A tryptophan on a β-strand, with a large ring for packing and an NH group for hydrogen bonding, is the landmark of this site on a siderophore-interacting protein C-terminal domain-containing protein from Leifsonia. The binder is a nanobody of 126 residues, numbered sequentially along its chain rather than by an antibody scheme. All structures and outcomes here come from computation, not measurement.

Target sequence: MPAHFLLVGDETDLPVLQPLVSRLPVDAYGQIYLEVRDGMDAMIWPVPPGIQVTWLVRGDRHAARGDLAMRAVAAWIDEWMPEAMGEEQAPFVMWLGCRGNTRADAVFGDLGARIESRRAHPGAA

Starting nanobody: QVQLVESGGGLVQAGGSLRLSCAASGRTLSDYVVGWFRQAQGKEREFVATIRWSTGITYYTNSVKGRFTISRDDATNTVYLQMNSLKPEDTAIYYCAAMKVDDRLYGEVAFFMDYWGQGTQVTVSS

Here is the predicted structure of the unmutated complex.
């Protein structure tokens, strides 16, 4: 069963994300959100055919680093989360970057915890 | 660069216990998460338990929590899986695996395990 991937990062995450993306299985599907400053969205990222790469370009707006990525993930949650929490769904694999943005850290931390609670439990307290 | 060698599998009666070992060589594991995965005949490989080496923090799949305990020994660079109250559905090939810690990863972590052992068979008879 192919896994559903959600990979999210800003320009500070690109050195980690590029090798990770190169390891995606050929039948992977899902979304990669890359929040960058202008001019960086010209990079070519080879991906499996089921993966879409969406560049989120920070212009001269008010958005702090990580804000656009956080909003994209929030929209993704509304679209996919009911299905993702169902039983017998495809496995999800997430890489959630943009560390240092307090709002993104909170949203991504909650998403990560919800995905982890589907399949794994902490050891004895 | 990391080699993982499992041992300790075998045949055991239901309700019995077994301890698996995974000896690691090539590197210290201080920056690693080490875990056990299993694959029953005709099924997909599934997560069983992980331990984060530096902190000792553990996670378990629901079906083994309370019965299995993962642990590590720094002196021997070895990870253990103590399996108690074994059931026939625990029958599988058990694999040791390791990955560098990445706190941004969530979900099915098998996809990012860097190193895998060859597996050891566990068979639980009724």
């Amino acid at each position: 069963m192919p896994a559903h991937f959600l990979l999210v990062g800003d320009e500070t995450d690109l050195p980690v994300l590029q090798p990770l993306v190169s390891r995606l299985p050929v039948d992977a599907y899902g979304q990669i959100y890359l929040e960058v400053r202008d001019g960086m969205d010209a990079m070519i990222w080879p991906v499996p055919p089921g993966i879409q790469v969406t560049w989120l370009v920070r212009g001269d707006r008010h958005a702090a680093r990580g804000d656009l990525a956080m909003r994209a993930v929030a929209a993704w949650i509304d679209e996919w989360m009911p299905e993702a929490m169902g039983e017998e769904q495809a496995p999800f694999v997430m890489w959630l970057g943009c560390r240092g943005n307090t709002r993104a850290d909170a949203v991504f931390g909650d998403l990560g915890a919800r995905i982890e609670s589907r399949r794994a439990h902490p050891g004895a307290a | 660069q990391v080699q993982l060698v499992e041992s300790g599998g075998g045949l055991v009666q239901a309700g019995g216990s077994l301890r698996l070992s995974c000896a690691a060589s090539g590197r210290t594991l201080s920056d690693y998460v080490v875990g056990w995965f299993r694959q029953a005949q005709g099924k997909e490989r599934e997560f069983v338990a992980t331990i984060r080496w530096s902190t000792g923090i553990t996670y378990y799949t629901n079906s083994v929590k309370g019965r299995f305990t993962i642990s590590r020994d720094d002196a021997t660079n070895t990870v253990y899986l103590q399996m108690n109250s074994l059931k026939p559905e625990d029958t599988a090939i058990y694999y040791c695996a390791a990955m560098k810690v990445d706190d941004r990863l969530y979900g099915e972590v098998a996809f990012f395990m860097d190193y895998w052992g060859q597996g050891t068979q566990v068979t639980v008879s009724s």

In the starting model, the binder's CDR3 loop runs along the target strand bearing Trp95, with backbone hydrogen bonds to the target's Phe92, Met94 and Leu96. The target's Phe5, Leu20 and Val93 offer a nonpolar patch, and its Arg23, Arg99 and Arg119 supply positive charge. Each step edits the baseline, the best binder so far.

The first step, p.Leu105Tyr + p.Asp114Asn, would on this prediction leave binding about the same. The binder's Tyr105 packs on the target's Trp95, as leucine does. Its neutral Asn114 gives up the salt bridge to the target's Arg23, while salt bridging appears between its Asp103 and the target's Arg99. The Arg23 bridge thus seems dispensable, at least in this combination. The baseline stays.

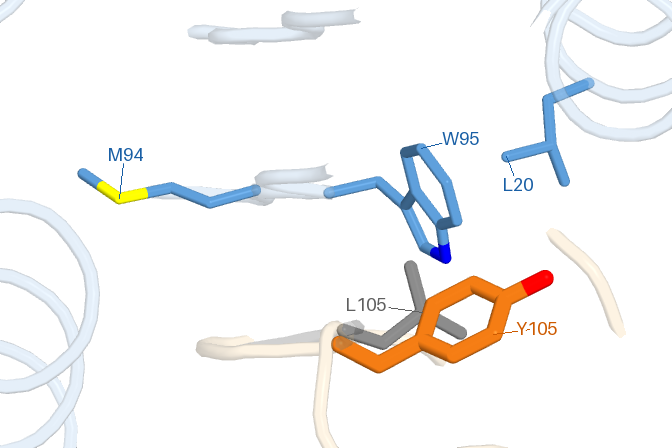
The binder's p.Leu105Tyr, old side chain gray and new one orange, beside the target's Leu20, Met94 and Trp95 in blue. Throughout, dashed lines are the polar contacts of just the one model drawn; some don't hold up in repeat predictions, and the text doesn't count them.

The pair p.Gly107Tyr + p.Phe111Lys greatly reduces predicted affinity. In the baseline, the binder's Gly107 backbone bonds to the target's Glu116, and its Phe111 covers the target's Ala3, Phe5, Pro25 and Val93. The variant cannot be placed reliably. A charged lysine plausibly suits that nonpolar surface poorly, though the added bulk at 107 may also contribute.

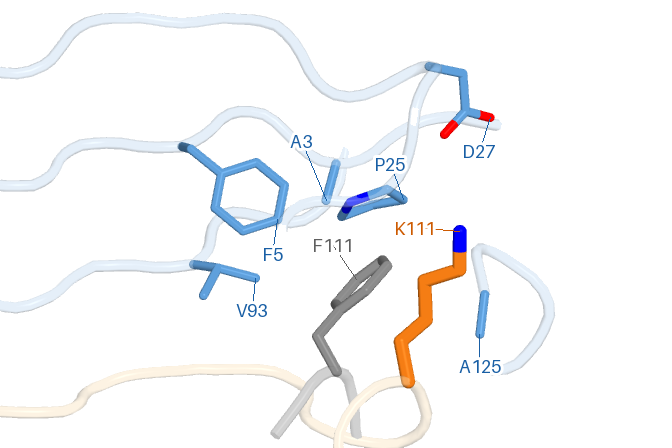
The p.Phe111Lys edit near the target's Ala3, Phe5, Pro25 and Val93.

With p.Tyr59Trp + p.Arg104Asn, computed binding is essentially flat against the baseline. The binder's Trp59, in CDR2, touches the same target residues as tyrosine: Ala120, His121 and Pro122. Its Asn104 keeps the backbone bond to the target's Leu96 and trades packing on the target's Gly97 and Arg99 for a hydrogen bond to that arginine. Neither edit is retained.

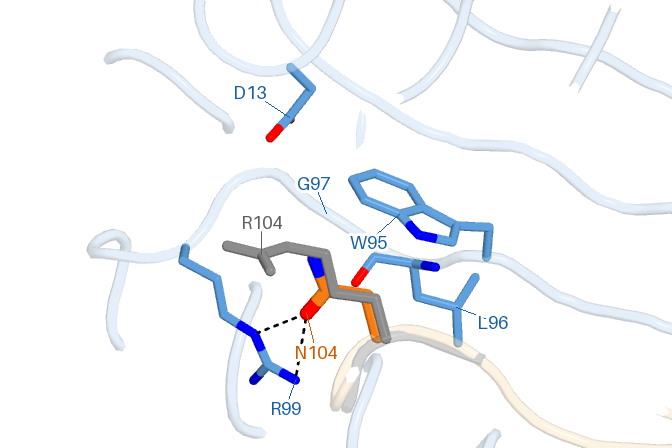
The p.Arg104Asn edit with the target's Trp95, Leu96, Gly97 and Arg99.

The step p.Arg104Asn + p.Leu105Phe is predicted to make binding stronger. The binder's Asn104 again hydrogen-bonds to the target's Arg99, and its Phe105 reaches the target's Leu20 as well as Trp95. Since Asn104 brings no gain in its earlier pairing, the ring spanning two nonpolar side chains is a likely contributor, although the binder's Thr58 also gains bonds to the target's His121. Both edits enter the baseline.

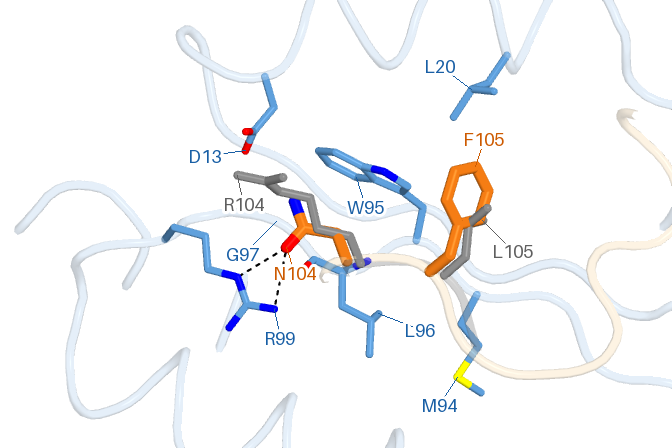
The p.Arg104Asn + p.Leu105Phe edits among the target's Leu20, Trp95, Leu96 and Arg99.

The combination p.Gly107Tyr + p.Glu108Val lowers modelled affinity. The binder's Tyr107 packs on the target's Phe92, Ile115 and Arg119 and bonds to the Met94 backbone, but lacks glycine's bond to Glu116. The binder's Val108 touches the target's Val93, losing both the salt bridge to Arg119 and the backbone bond to Phe92. The new packing apparently does not repay this rearrangement along the strand, and the edits are dropped.

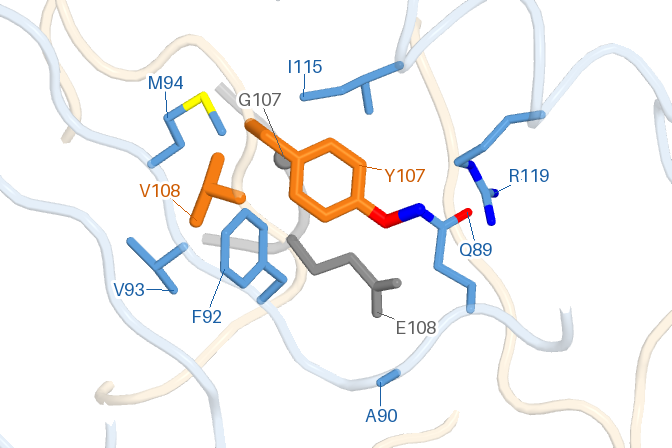
The p.Gly107Tyr + p.Glu108Val edits beside the target's Phe92, Val93, Ile115 and Arg119.

For p.Phe112Tyr + p.Met113Asp, predicted binding falls far below the baseline. The binder's Phe112 normally sits among the target's Phe5, Leu20, Arg23 and Leu24, and the backbones of binder residues 112 and 113 both bond to Arg23. No trustworthy pose emerges for the variant. Burying a hydroxyl in this greasy recess could be costly, but the new aspartate's effect cannot be separated from it.

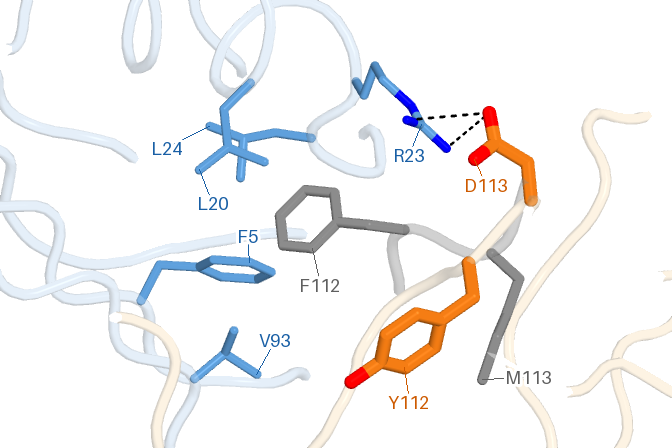
The p.Phe112Tyr + p.Met113Asp edits near the target's Phe5, Leu20, Arg23 and Leu24.

According to the model, p.Tyr59Trp + p.Asp114Trp would make binding much weaker. The binder's Tyr59 had packed on the target's Arg119 and Ala120, and its Asp114 had paired with the target's Arg23; the variant's placement is too uncertain to read. Because Trp59 is tolerated in an earlier step, suspicion falls on the large ring at 114.

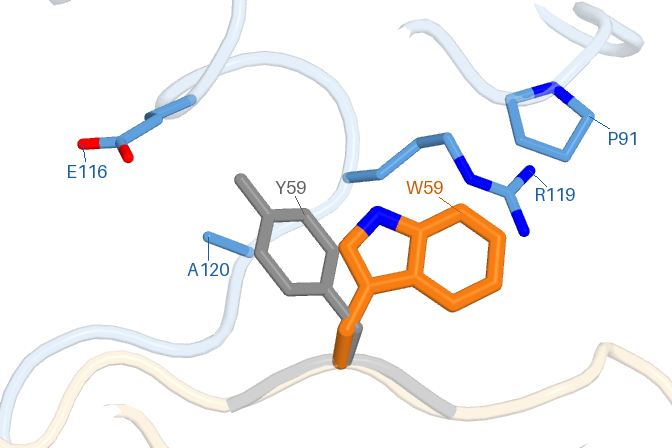
The p.Tyr59Trp variant laid onto the earlier design's pose, with the target's Glu116, Arg119 and Ala120.

The edits p.Met113Glu + p.Asp114Tyr sharply reduce expected affinity. The binder's Glu113 keeps its backbone bond to the target's Arg23, but its Tyr114 finds no lasting partner. Moving the negative charge one position along does not restore the salt bridge. The binder's Thr58 also loses its bonds to the target's His121, which suggests a wider disturbance.

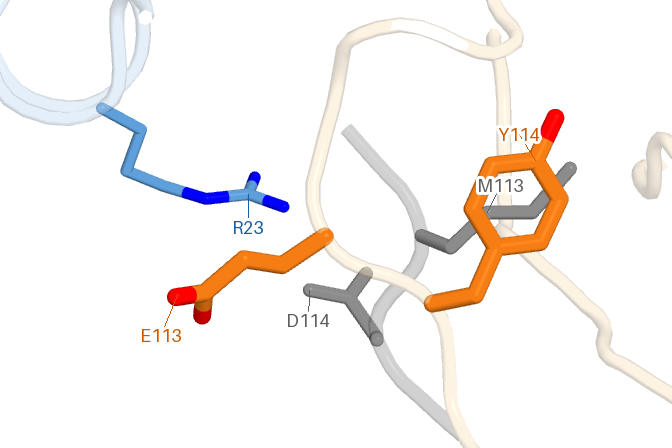
The p.Met113Glu + p.Asp114Tyr edits beside the target's Arg23.

With p.Asp102Tyr + p.Glu108Tyr, computed binding is far down on the baseline. The binder's Asp102 both packs on and hydrogen-bonds to the target's Trp95, whereas Tyr102 makes no consistent contact. The binder's Tyr108 keeps the backbone bond to the target's Phe92 and packs on Pro91 and Val93, but forfeits the Arg119 salt bridge. Either edit could be responsible.

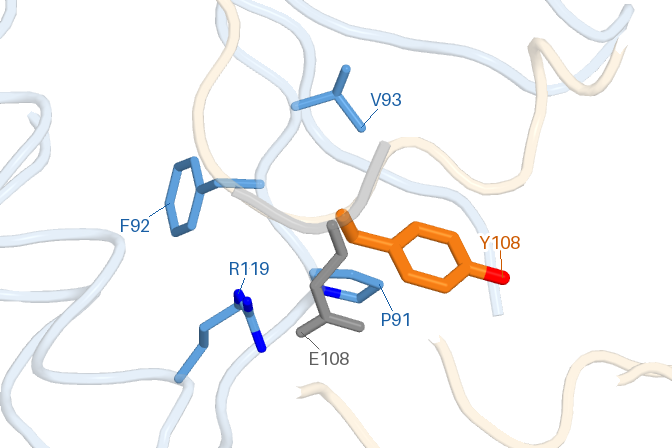
The p.Glu108Tyr edit with the target's Pro91, Phe92, Val93 and Arg119.

The step p.Tyr59Lys + p.Phe112Gly would, as predicted, weaken binding. The binder's Gly112 preserves the backbone bond to the target's Arg23 but has no side chain to pack against Phe5, Leu20 and Leu24. The binder's Lys59 loses the target's Ala120 and lies against the like-charged Arg119. An emptied recess and an unfavorable charge are both reasonable explanations, and the baseline stands.

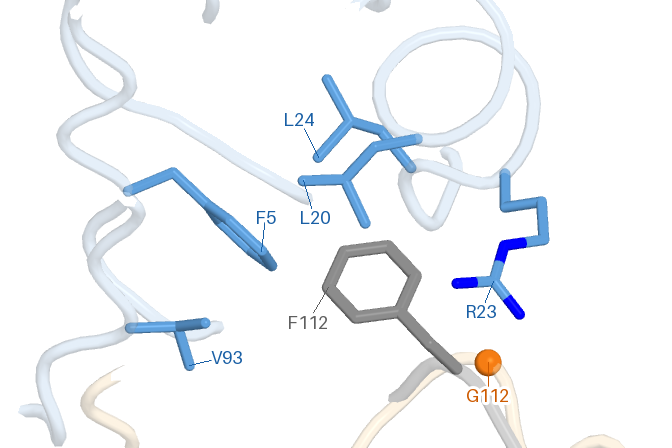
The p.Phe112Gly edit amid the target's Phe5, Leu20, Arg23 and Leu24.

The pair p.Met99Phe + p.Phe111His enhances predicted affinity. The binder's Met99 has no regular target contact, and Phe99 only grazes the target's Leu20 and Arg23. The binder's His111 keeps a flat ring on the target's Phe5 and Pro25 while letting go of Ala3 and Val93. These contacts do not explain the gain. Both edits are carried forward.

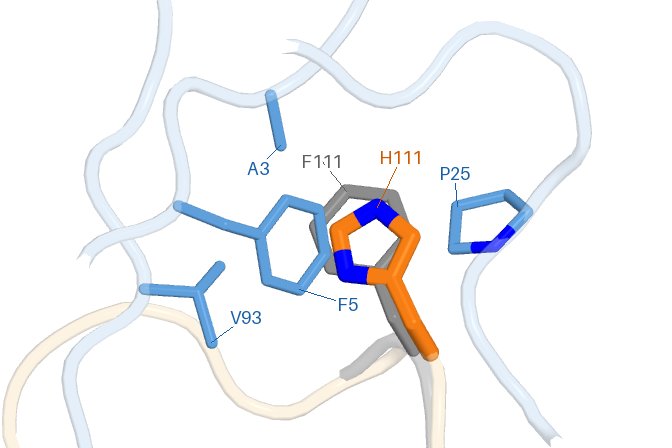
The p.Phe111His edit beside the target's Ala3, Phe5, Pro25 and Val93.

For p.Tyr59Lys + p.Asn104Leu, modelled binding drops steeply from the new baseline. The binder's Leu104 retains the backbone bond to the target's Leu96, but its hydrocarbon side chain cannot hydrogen-bond to Arg99, and the binder's Asp103 loses its bond to that arginine too. The binder's Lys59 merely brushes the target's Arg118 and Arg119. Loss of polar pairing and charge repulsion may both play a part.

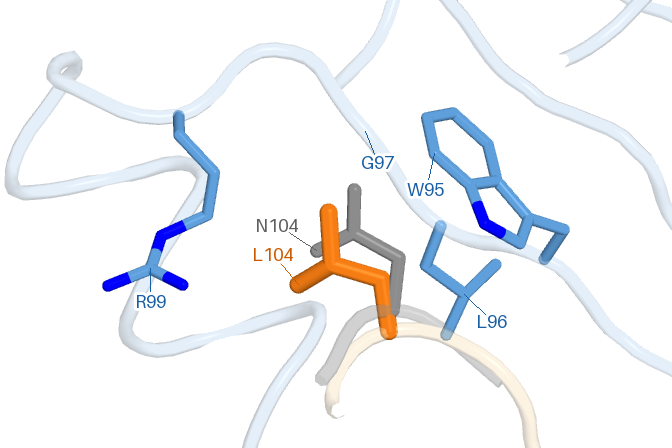
The p.Asn104Leu edit with the target's Trp95, Leu96 and Arg99.

On this prediction, p.Arg52Asn + p.Asp114Tyr would make binding far weaker. The binder's Arg52 loses its faint contact with the target's Glu116, and its Tyr114 only skims the target's Arg23 in place of the salt bridge. The binder shifts as a whole, breaking the bridge between its Glu108 and the target's Arg119. Tyrosine at 114 again accompanies a large loss, though again with a partner edit.

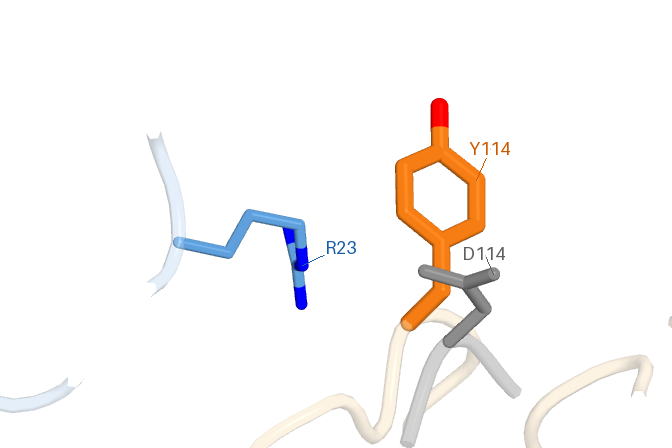
The p.Asp114Tyr edit next to the target's Arg23.

The combination p.Glu108Ala + p.Ala110Tyr raises computed affinity. The binder's Ala108 surrenders packing on the target's Pro91 and the salt bridge to Arg119, yet keeps the backbone bond to Phe92. Its Tyr110 lightly touches the target's Pro91, where alanine had no stable contact. The source of the gain is unclear, but the salt bridge looks expendable, so its loss alone is unlikely to explain the Val108 and Tyr108 variants. Both edits join the baseline.

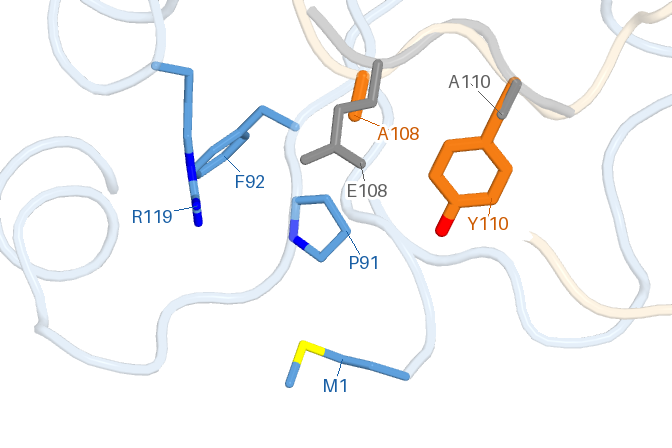
The p.Glu108Ala + p.Ala110Tyr edits near the target's Pro91, Phe92 and Arg119.

With p.Ile57Thr + p.Phe105Asp, predicted binding is far below the baseline. The binder's Ile57 had packed on the target's Glu116 and Arg119, and its Phe105 on the target's Leu20 and Trp95. The variant has no dependable pose. Leucine, tyrosine and phenylalanine all pack at 105, so a carboxylate in that nonpolar setting is the likelier cause.

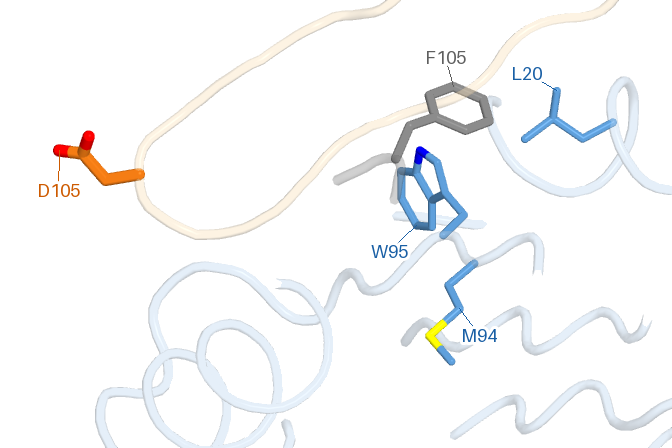
The p.Phe105Asp variant laid onto the earlier design's pose, with the target's Leu20, Met94 and Trp95.

The step p.Asn104Ile + p.Asp114Gln is expected to weaken binding greatly. It removes the binder's amide that bonds to the target's Arg99 and the carboxylate that pairs with the target's Arg23, and the model no longer settles on a pose. An amide at 114 is tolerated earlier, while leucine at 104 accompanies a large loss, which points tentatively to the isoleucine.

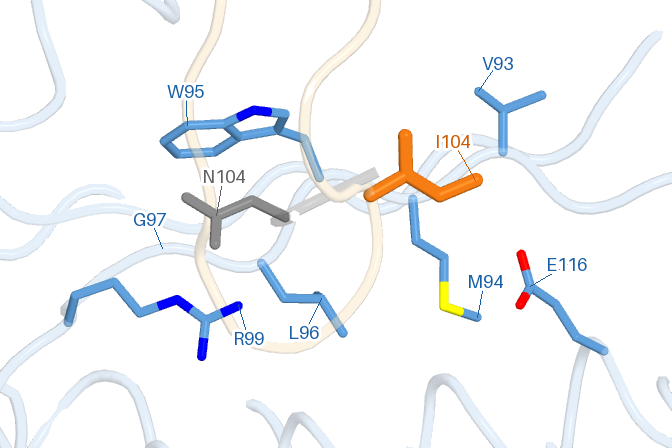
The p.Asn104Ile variant laid onto the earlier design's pose, with the target's Trp95, Leu96 and Arg99.

The edits p.Asp103Gln + p.Phe112Arg markedly reduce modelled affinity. The binder's Gln103 keeps the backbone bond to the target's Arg99 and adds packing there. Its Arg112, however, abandons the target's Phe5 and Leu20 and sets a positive charge beside Arg23, which loses its bonds to the binder's backbone at 112 and 113. Repulsion and lost packing probably dominate, and the edits are discarded.

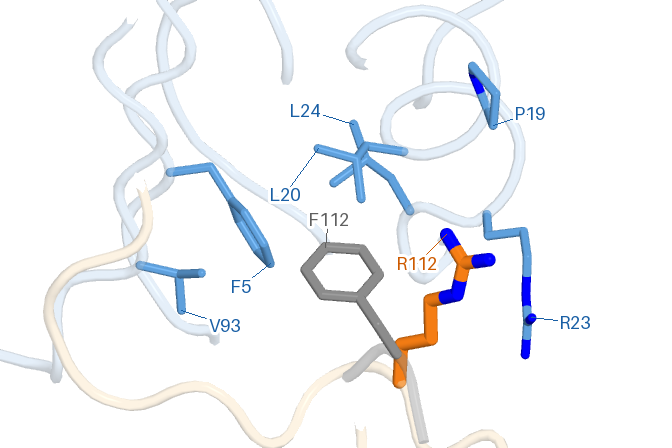
The p.Phe112Arg edit among the target's Phe5, Leu20 and Arg23.

The best design overall carries p.Met99Phe + p.Arg104Asn + p.Leu105Phe + p.Glu108Ala + p.Ala110Tyr + p.Phe111His, all in CDR3. It is predicted to bind far better than the starting nanobody, with a confidently modelled interface.

Final nanobody: QVQLVESGGGLVQAGGSLRLSCAASGRTLSDYVVGWFRQAQGKEREFVATIRWSTGITYYTNSVKGRFTISRDDATNTVYLQMNSLKPEDTAIYYCAAFKVDDNFYGAVYHFMDYWGQGTQVTVSS

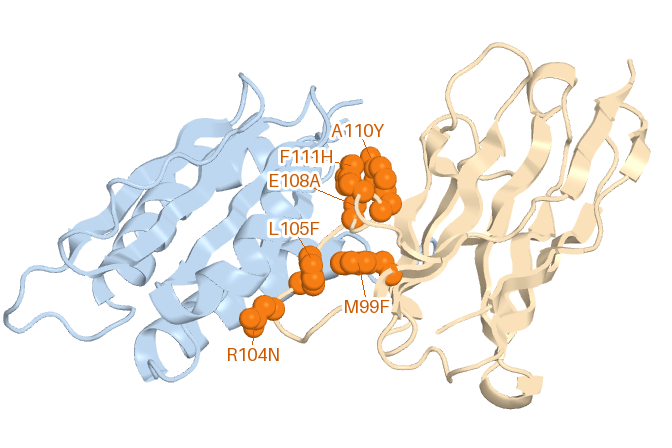
The whole final complex, target pale blue and binder pale orange, with side chains that differ from the start as orange spheres.

For this target, the predictions favor a CDR3 whose backbone at 104, 106 and 108 pairs with the target's Leu96, Met94 and Phe92, with nonpolar rings alongside. Since every edit comes with a partner, preferences at single positions remain inferences. On the binder, phenylalanine at 105 spans the target's Leu20 and Trp95, phenylalanine at 112 rests on its Phe5 and Leu20, and histidine or phenylalanine at 111 covers its Phe5 and Pro25. The binder's Tyr106, never varied, packs on the target's Leu96 and Glu116.

The favored polar residues on the binder are Asp102 at the target's Trp95, Asn104 at its Arg99 and Asp114 at its Arg23, although asparagine appears tolerable at 114. Small residues suit binder positions 107 and 108, while Ile57 and Tyr59 lie against the target's Arg119. The predictions disfavor charge at binder positions 105, 111 and 112, loss of the ring at 112, aliphatic side chains at 104, large rings at 114, and lysine at 59 beside the target's arginines.